# Substitutions in a minibinder for a pinworm RGS domain-containing protein

The target is the RGS domain-containing protein of Enterobius vermicularis.

Target sequence: MSRFFFLANFYWFKNQSFFSDGCLVFRDFLKTEFSVENIDFWLECEEFKKLKEGKKSTLQRARAIYKMYVEVNSPKEVNIDAEARLATNAALNDGAKRDTFSEAQSQVEQLMEKDSYSRFVRSEYFEKLLQN

Starting binder: SELMKVLKAGTKRELRLHLKLKESEFQYLLDKSGGNLSKKVVNAYEDFIKSIKKVLQDKIDAGSDDD

Folding the sequences together gives this model.
Amino acid sequence: MSRFFFLANFYWFKNQSFFSDGCLVFRDFLKTEFSVENIDFWLECEEFKKLKEGKKSTLQRARAIYKMYVEVNSPKEVNIDAEARLATNAALNDGAKRDTFSEAQSQVEQLMEKDSYSRFVRSEYFEKLLQN
Amino acid sequence: SELMKVLKAGTKRELRLHLKLKESEFQYLLDKSGGNLSKKVVNAYEDFIKSIKKVLQDKIDAGSDDD
């Protein structure tokens, strides 16, 4: 399983005008599978990469993402391994550079591609999009 | 476009596999709908498959070693 497949499907899906609510519908599907934190974290990581390195606000944003999604027992903890969690914490303490969440984001991408996307395509949520 | 950047970054093996998966997915939906997919959906799948084929062919023509 590779991030290529998730990204290609995601951006293709996002680009379709008749799927204008498609990202929200995929998110709603993930809610039914108790995994919505994966897409929410992924989107936060994409926005974080756009921020300017070295700003106090960028470091504050990284700390907020870590406390919501990465820290053990966090409110929306994503399923990543201990090495990715430690690497994320170390990067956070080293100035929260652009790649702070890259490993964690990659693991979450693989989870969504492996477990969620194929079920979404076969779900009633996807069928609704096809009827538009 | 972001999609084209992702496709161009893929290896030939990834593109071949993705093509096969999208063709199978499209056929599944055609079968399930009894051929009643909307033109918009049909066009979207056909355009995606064309884009994957184009990028794959360009890599083959360029002699890429990413396989």

All structures and binding outcomes here are predictions from modeled complexes, not measurements.

## L3T

The modeled complex suggests that L3T loosens binding relative to the parent, the best design so far. In helix 1, L3 packs against target A8 and W12, whereas the mutant cannot be placed reliably. Threonine probably offers too little nonpolar surface here.

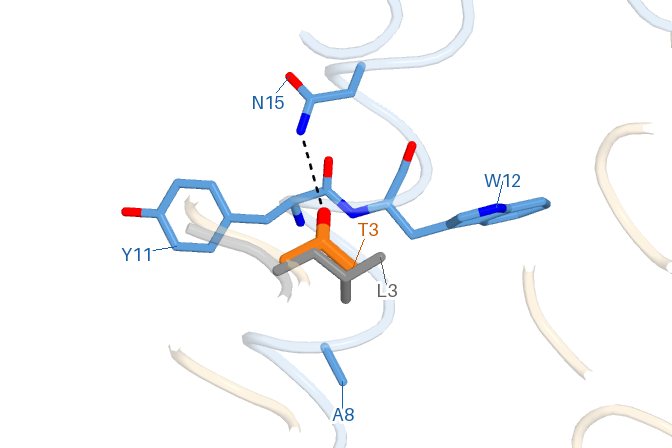
L3T near target A8, Y11 and W12, with the old side chain gray, the new one orange and target residues blue. These views use one predicted model apiece and draw its polar contacts as dashes; the text goes by what most predictions agree on, which may be fewer bonds.

## L3S

According to the structural model, L3S decreases binding. Leucine's contacts with target A8 and W12 give way to an uncertain binding mode. Serine, like threonine, is small and polar, and likely covers the tryptophan ring poorly.

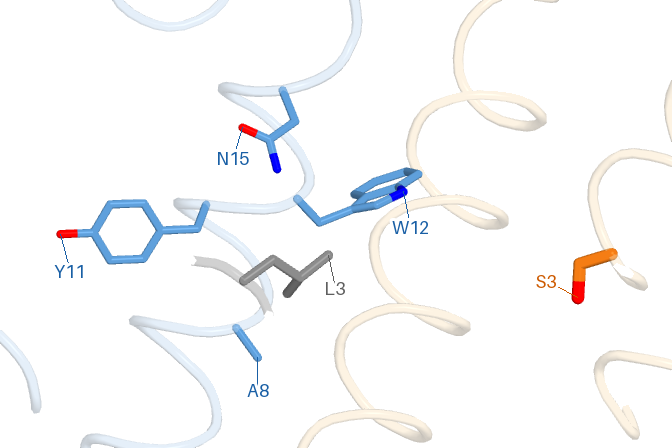
L3S laid onto the parent's pose, near target A8, Y11 and W12.

## L3I

L3I is predicted to be on par with the parent. Isoleucine keeps target W12 and trades A8 for Y11, suggesting that hydrophobic bulk matters more here than exact shape. The parent retains L3.

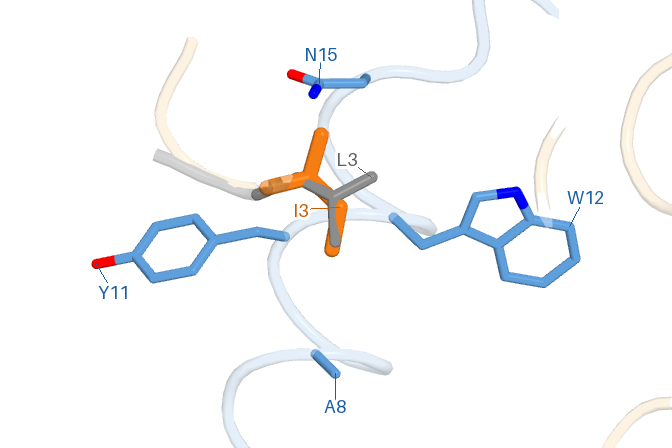
L3I with target A8, Y11 and W12.

## E14L

It seems from the model that the E14L mutant binds less strongly. In helix 2, E14 rests against target F4. Leucine might seem a natural partner for that ring, but no dependable pose emerges, and the contacts do not show why.

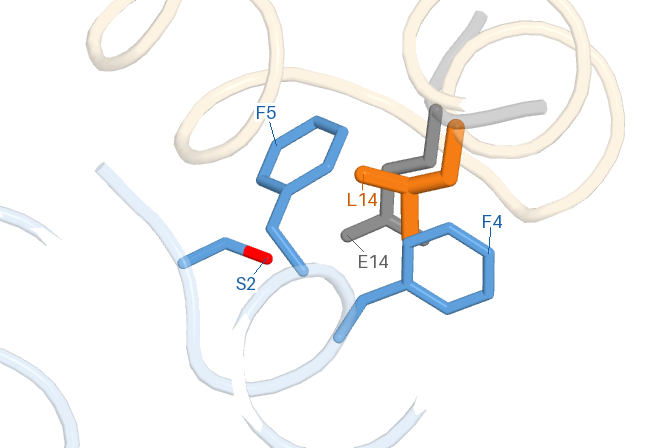
E14L laid onto the parent's pose, near target S2, F4 and F5.

## E25Q

The model says E25Q weakens the interface. E25, further along helix 2, packs against target V121, while the mutant's placement is unresolved. Glutamine is similar in size but neutral, so the carboxylate may matter.

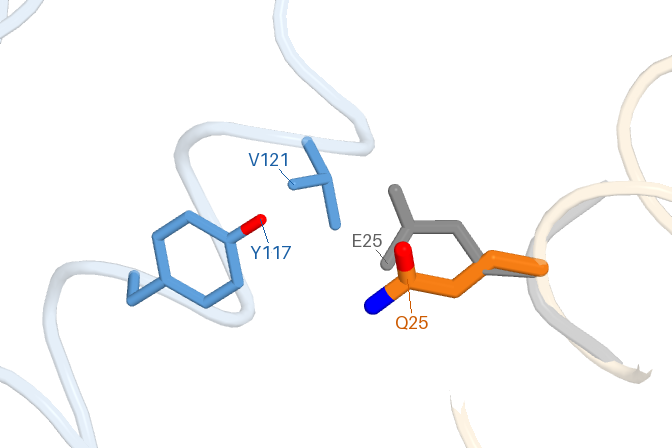
E25Q with target Y117 and V121.

## H18F

With H18F, the complex is expected to be more stable. In helix 2, histidine touches target F4, F5 and A8. Phenylalanine keeps these and adds N9, while binder E14 gains contact with target M1. A larger, nonpolar ring plausibly suits this aromatic patch better. H18F becomes the parent.

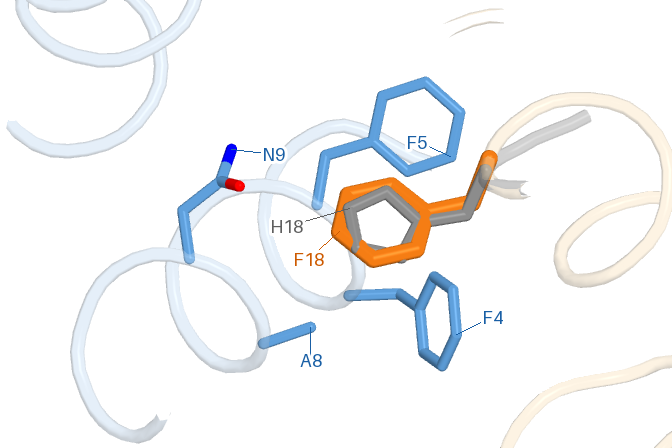
H18F with target F4, F5, A8 and N9.

## E14I

The modeled complex suggests that E14I loosens binding. In this parent, E14 packs against target M1 and F4 and hydrogen-bonds to the M1 backbone. Isoleucine keeps only F4. Together with E14L, this suggests that a branched hydrocarbon cannot replace glutamate's reach and polar tip.

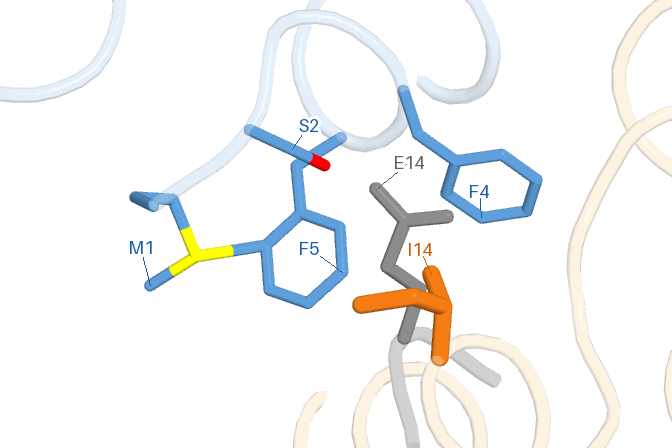
E14I with target M1, S2, F4 and F5.

## V6L

According to the structural model, V6L increases binding. Both side chains contact target F4, L7, A8 and Y11 from helix 1, but the longer leucine may fill the space better, and it generally favors helices more. Binder L3 also gains target Y11, while E14 loses its hydrogen bond to target M1. V6L/H18F is the new parent.

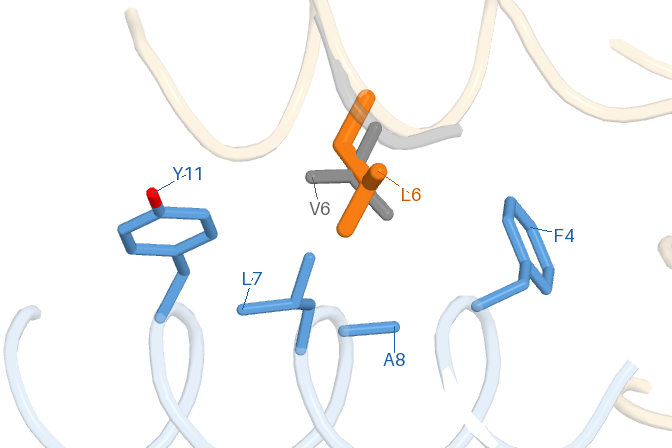
V6L with target F4, L7, A8 and Y11.

## L21K

L21K is predicted to make a far better binder. In helix 2, leucine packs against target F5. Lysine keeps that contact and adds a salt bridge to target E113. The gain probably comes from pairing a hydrocarbon stem, suited to the ring, with a positive tip that reaches the acid. V6L/H18F/L21K is carried forward.

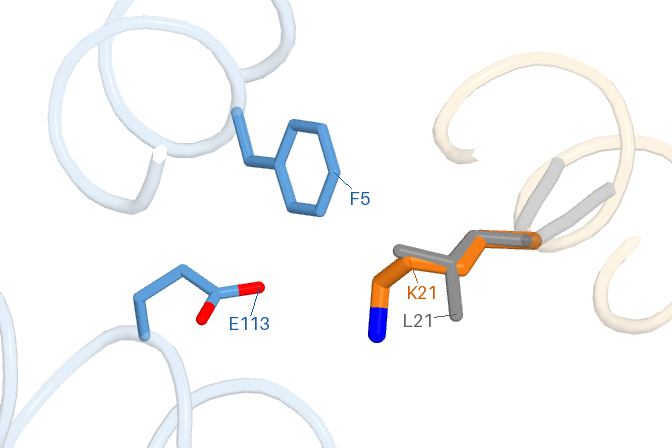
L21K with target F5 and E113.

## V41I

It seems from the model that the V41I mutant binds much less strongly. In helix 3, either side chain contacts target F18 and L130, although the mutant loses a distant contact between binder R13 and target M1. The extra carbon may crowd the site, but the contacts do not establish this.

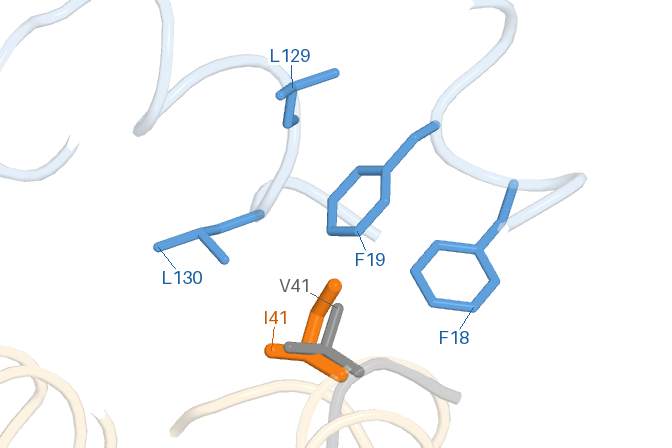
V41I with target F18, F19, L129 and L130.

## G10A

The model says G10A leaves the interface about as strong as before. G10, in the loop after helix 1, only grazes target F4. Alanine packs against the ring, but binder L6 loses target Y11, so the changes may cancel. The parent keeps glycine.

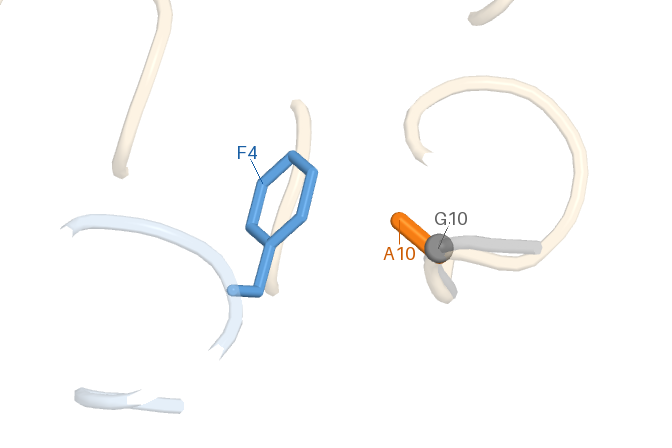
G10A with target F4.

## V41N

With V41N, the complex is expected to be far less stable. Valine fits against target F18 and L130, whereas the mutant has no reliable pose. An amide is a poor match for these nonpolar neighbors. Given V41I, the site appears sensitive to both size and polarity.

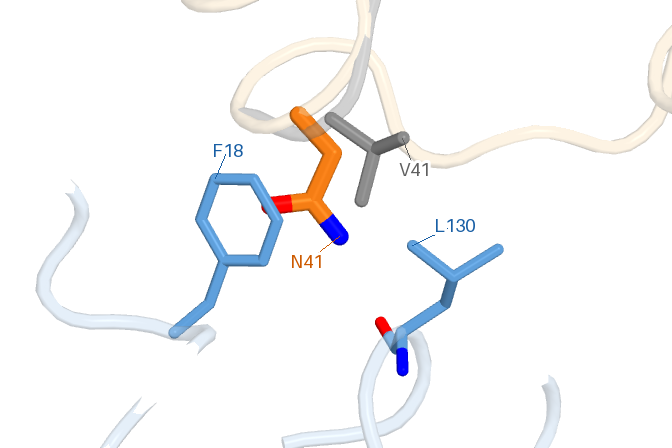
V41N laid onto the parent's pose, near target F18 and L130.

## E14D

The modeled complex suggests that E14D greatly loosens binding. E14 lies against target M1 and F4, and with aspartate the docking becomes uncertain. Charge alone is apparently insufficient. Since leucine and isoleucine also fare worse, length and a polar end may be needed together.

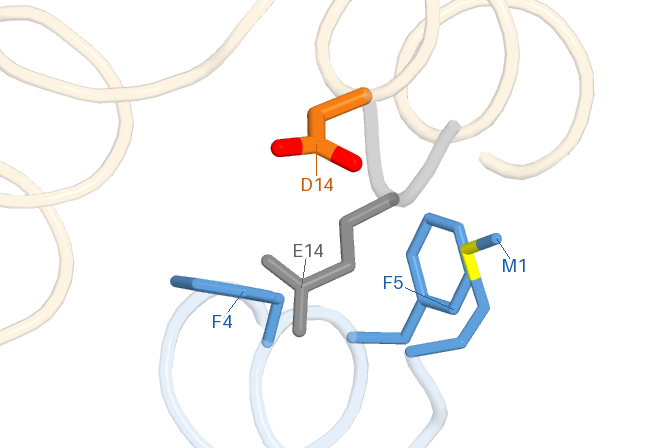
E14D with target M1, F4 and F5.

## L7T

According to the structural model, L7T sharply decreases binding. Binder L7, in helix 1, only brushes target F4, yet the mutant cannot be positioned with confidence. So slight a contact hardly explains the loss; leucine may instead support the binder's own fold.

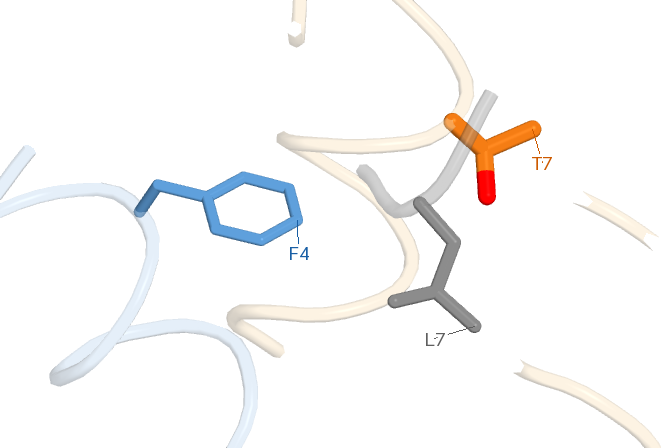
L7T laid onto the parent's pose, near target F4.

## E2V

E2V is predicted to make a far poorer binder. Both side chains pack against target Y11, and binder E14 even regains its hydrogen bond to the target M1 backbone. These contacts leave the drop unexplained. Glutamate may simply suit the start of helix 1 better, since negative charge often stabilizes a helix's N-terminus.

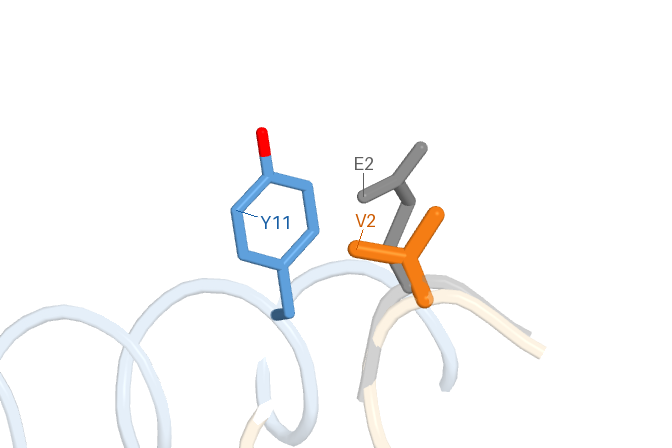
E2V with target Y11.

## L6V

It seems from the model that the L6V mutant binds less strongly. This reversion still touches target F4, L7, A8 and Y11, but binder L3 loses Y11 as E14 recovers its hydrogen bond to target M1. The mirror image of V6L suggests that fuller helix 1 packing outweighs that bond.

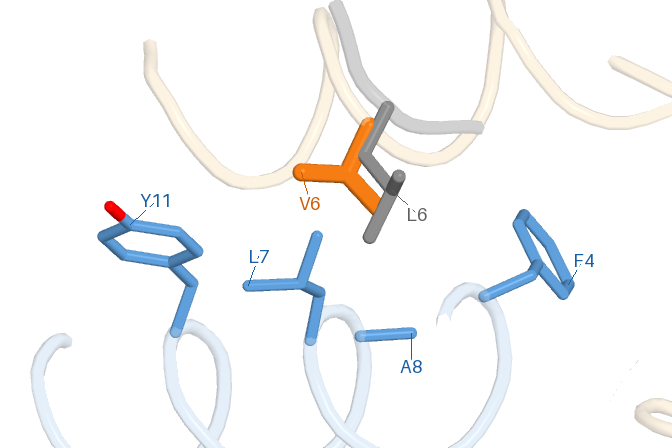
L6V with target F4, L7, A8 and Y11.

## F48W

The model says F48W weakens the interface. In helix 3, F48 packs against target W12. Tryptophan also reaches target A8, while binder A44 gains target W12 and E14 hydrogen-bonds to the target M1 backbone. The added contacts do not account for the decline, though the bulkier ring may strain the fit.

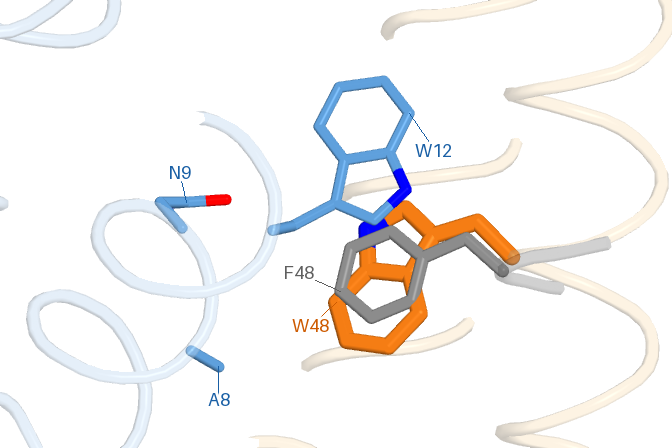
F48W with target A8, N9 and W12.

## L37A

With L37A, the complex is expected to be less stable. L37, in the loop before helix 3, lightly touches target L130, and alanine makes no lasting target contact. Elsewhere, binder R13 loses target M1, L29 loses target F126, and E25 loses a hydrogen bond to target Y117. Leucine may therefore help hold helix 2 in position.

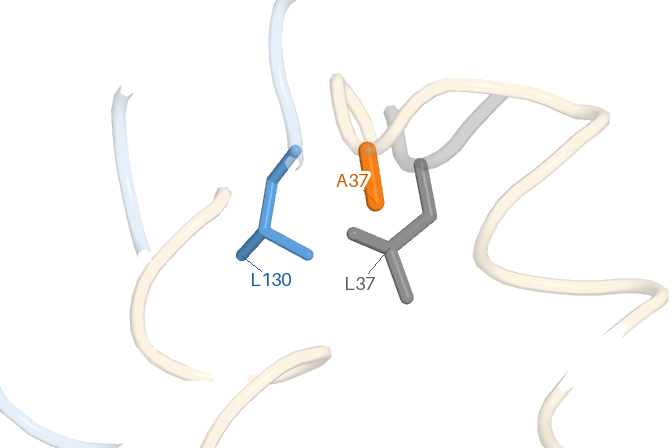
L37A with target L130.

## Final design: V6L/H18F/L21K

The best design overall carries V6L/H18F/L21K. It is predicted to bind far better than the starting binder, and its interface is modeled with confidence.

Final binder: SELMKLLKAGTKRELRLFLKKKESEFQYLLDKSGGNLSKKVVNAYEDFIKSIKKVLQDKIDAGSDDD

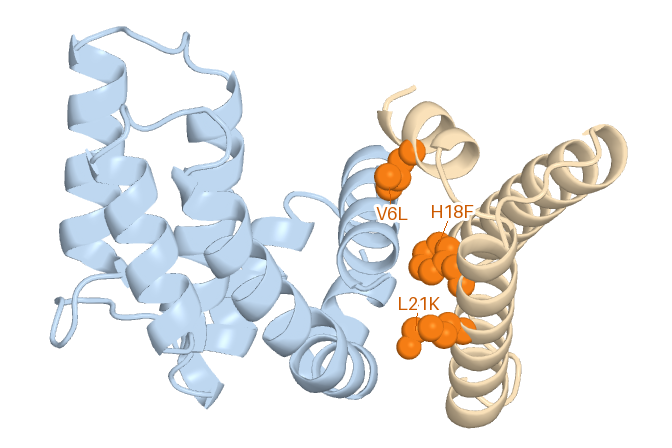
The whole final complex, with the target pale blue, the binder pale orange and the side chains that differ from the start as orange spheres.

## What this target wants from a binder

The predictions favor well-fitted hydrophobic packing along the target's N-terminal helix. Binder position 3 takes leucine or isoleucine against target Y11 and W12. Position 6 prefers leucine to valine against target F4, L7, A8 and Y11, and position 18 prefers phenylalanine to histidine beside target F4 and F5. From helix 3, binder F48 meets target W12, and V41 fits target F18 and L130.

Long, charged side chains complement this packing. Lysine at binder position 21 gives the largest predicted gain, lying against target F5 and pairing with target E113. Glutamate is favored over the replacements tried at binder positions 2, 14 and 25, which face target Y11, M1/F4 and Y117/V121, respectively. Binder K22 also hydrogen-bonds to target N9 and Y117, though it is not varied here.

The predictions argue against small polar residues at binder positions 3, 7 and 41, extra bulk at 41 and 48, and shortening E14 or making it hydrophobic. They also favor keeping binder L7 and L37 despite their slight target contacts, while position 10 tolerates glycine or alanine. Added contacts alone do not guarantee better predicted binding.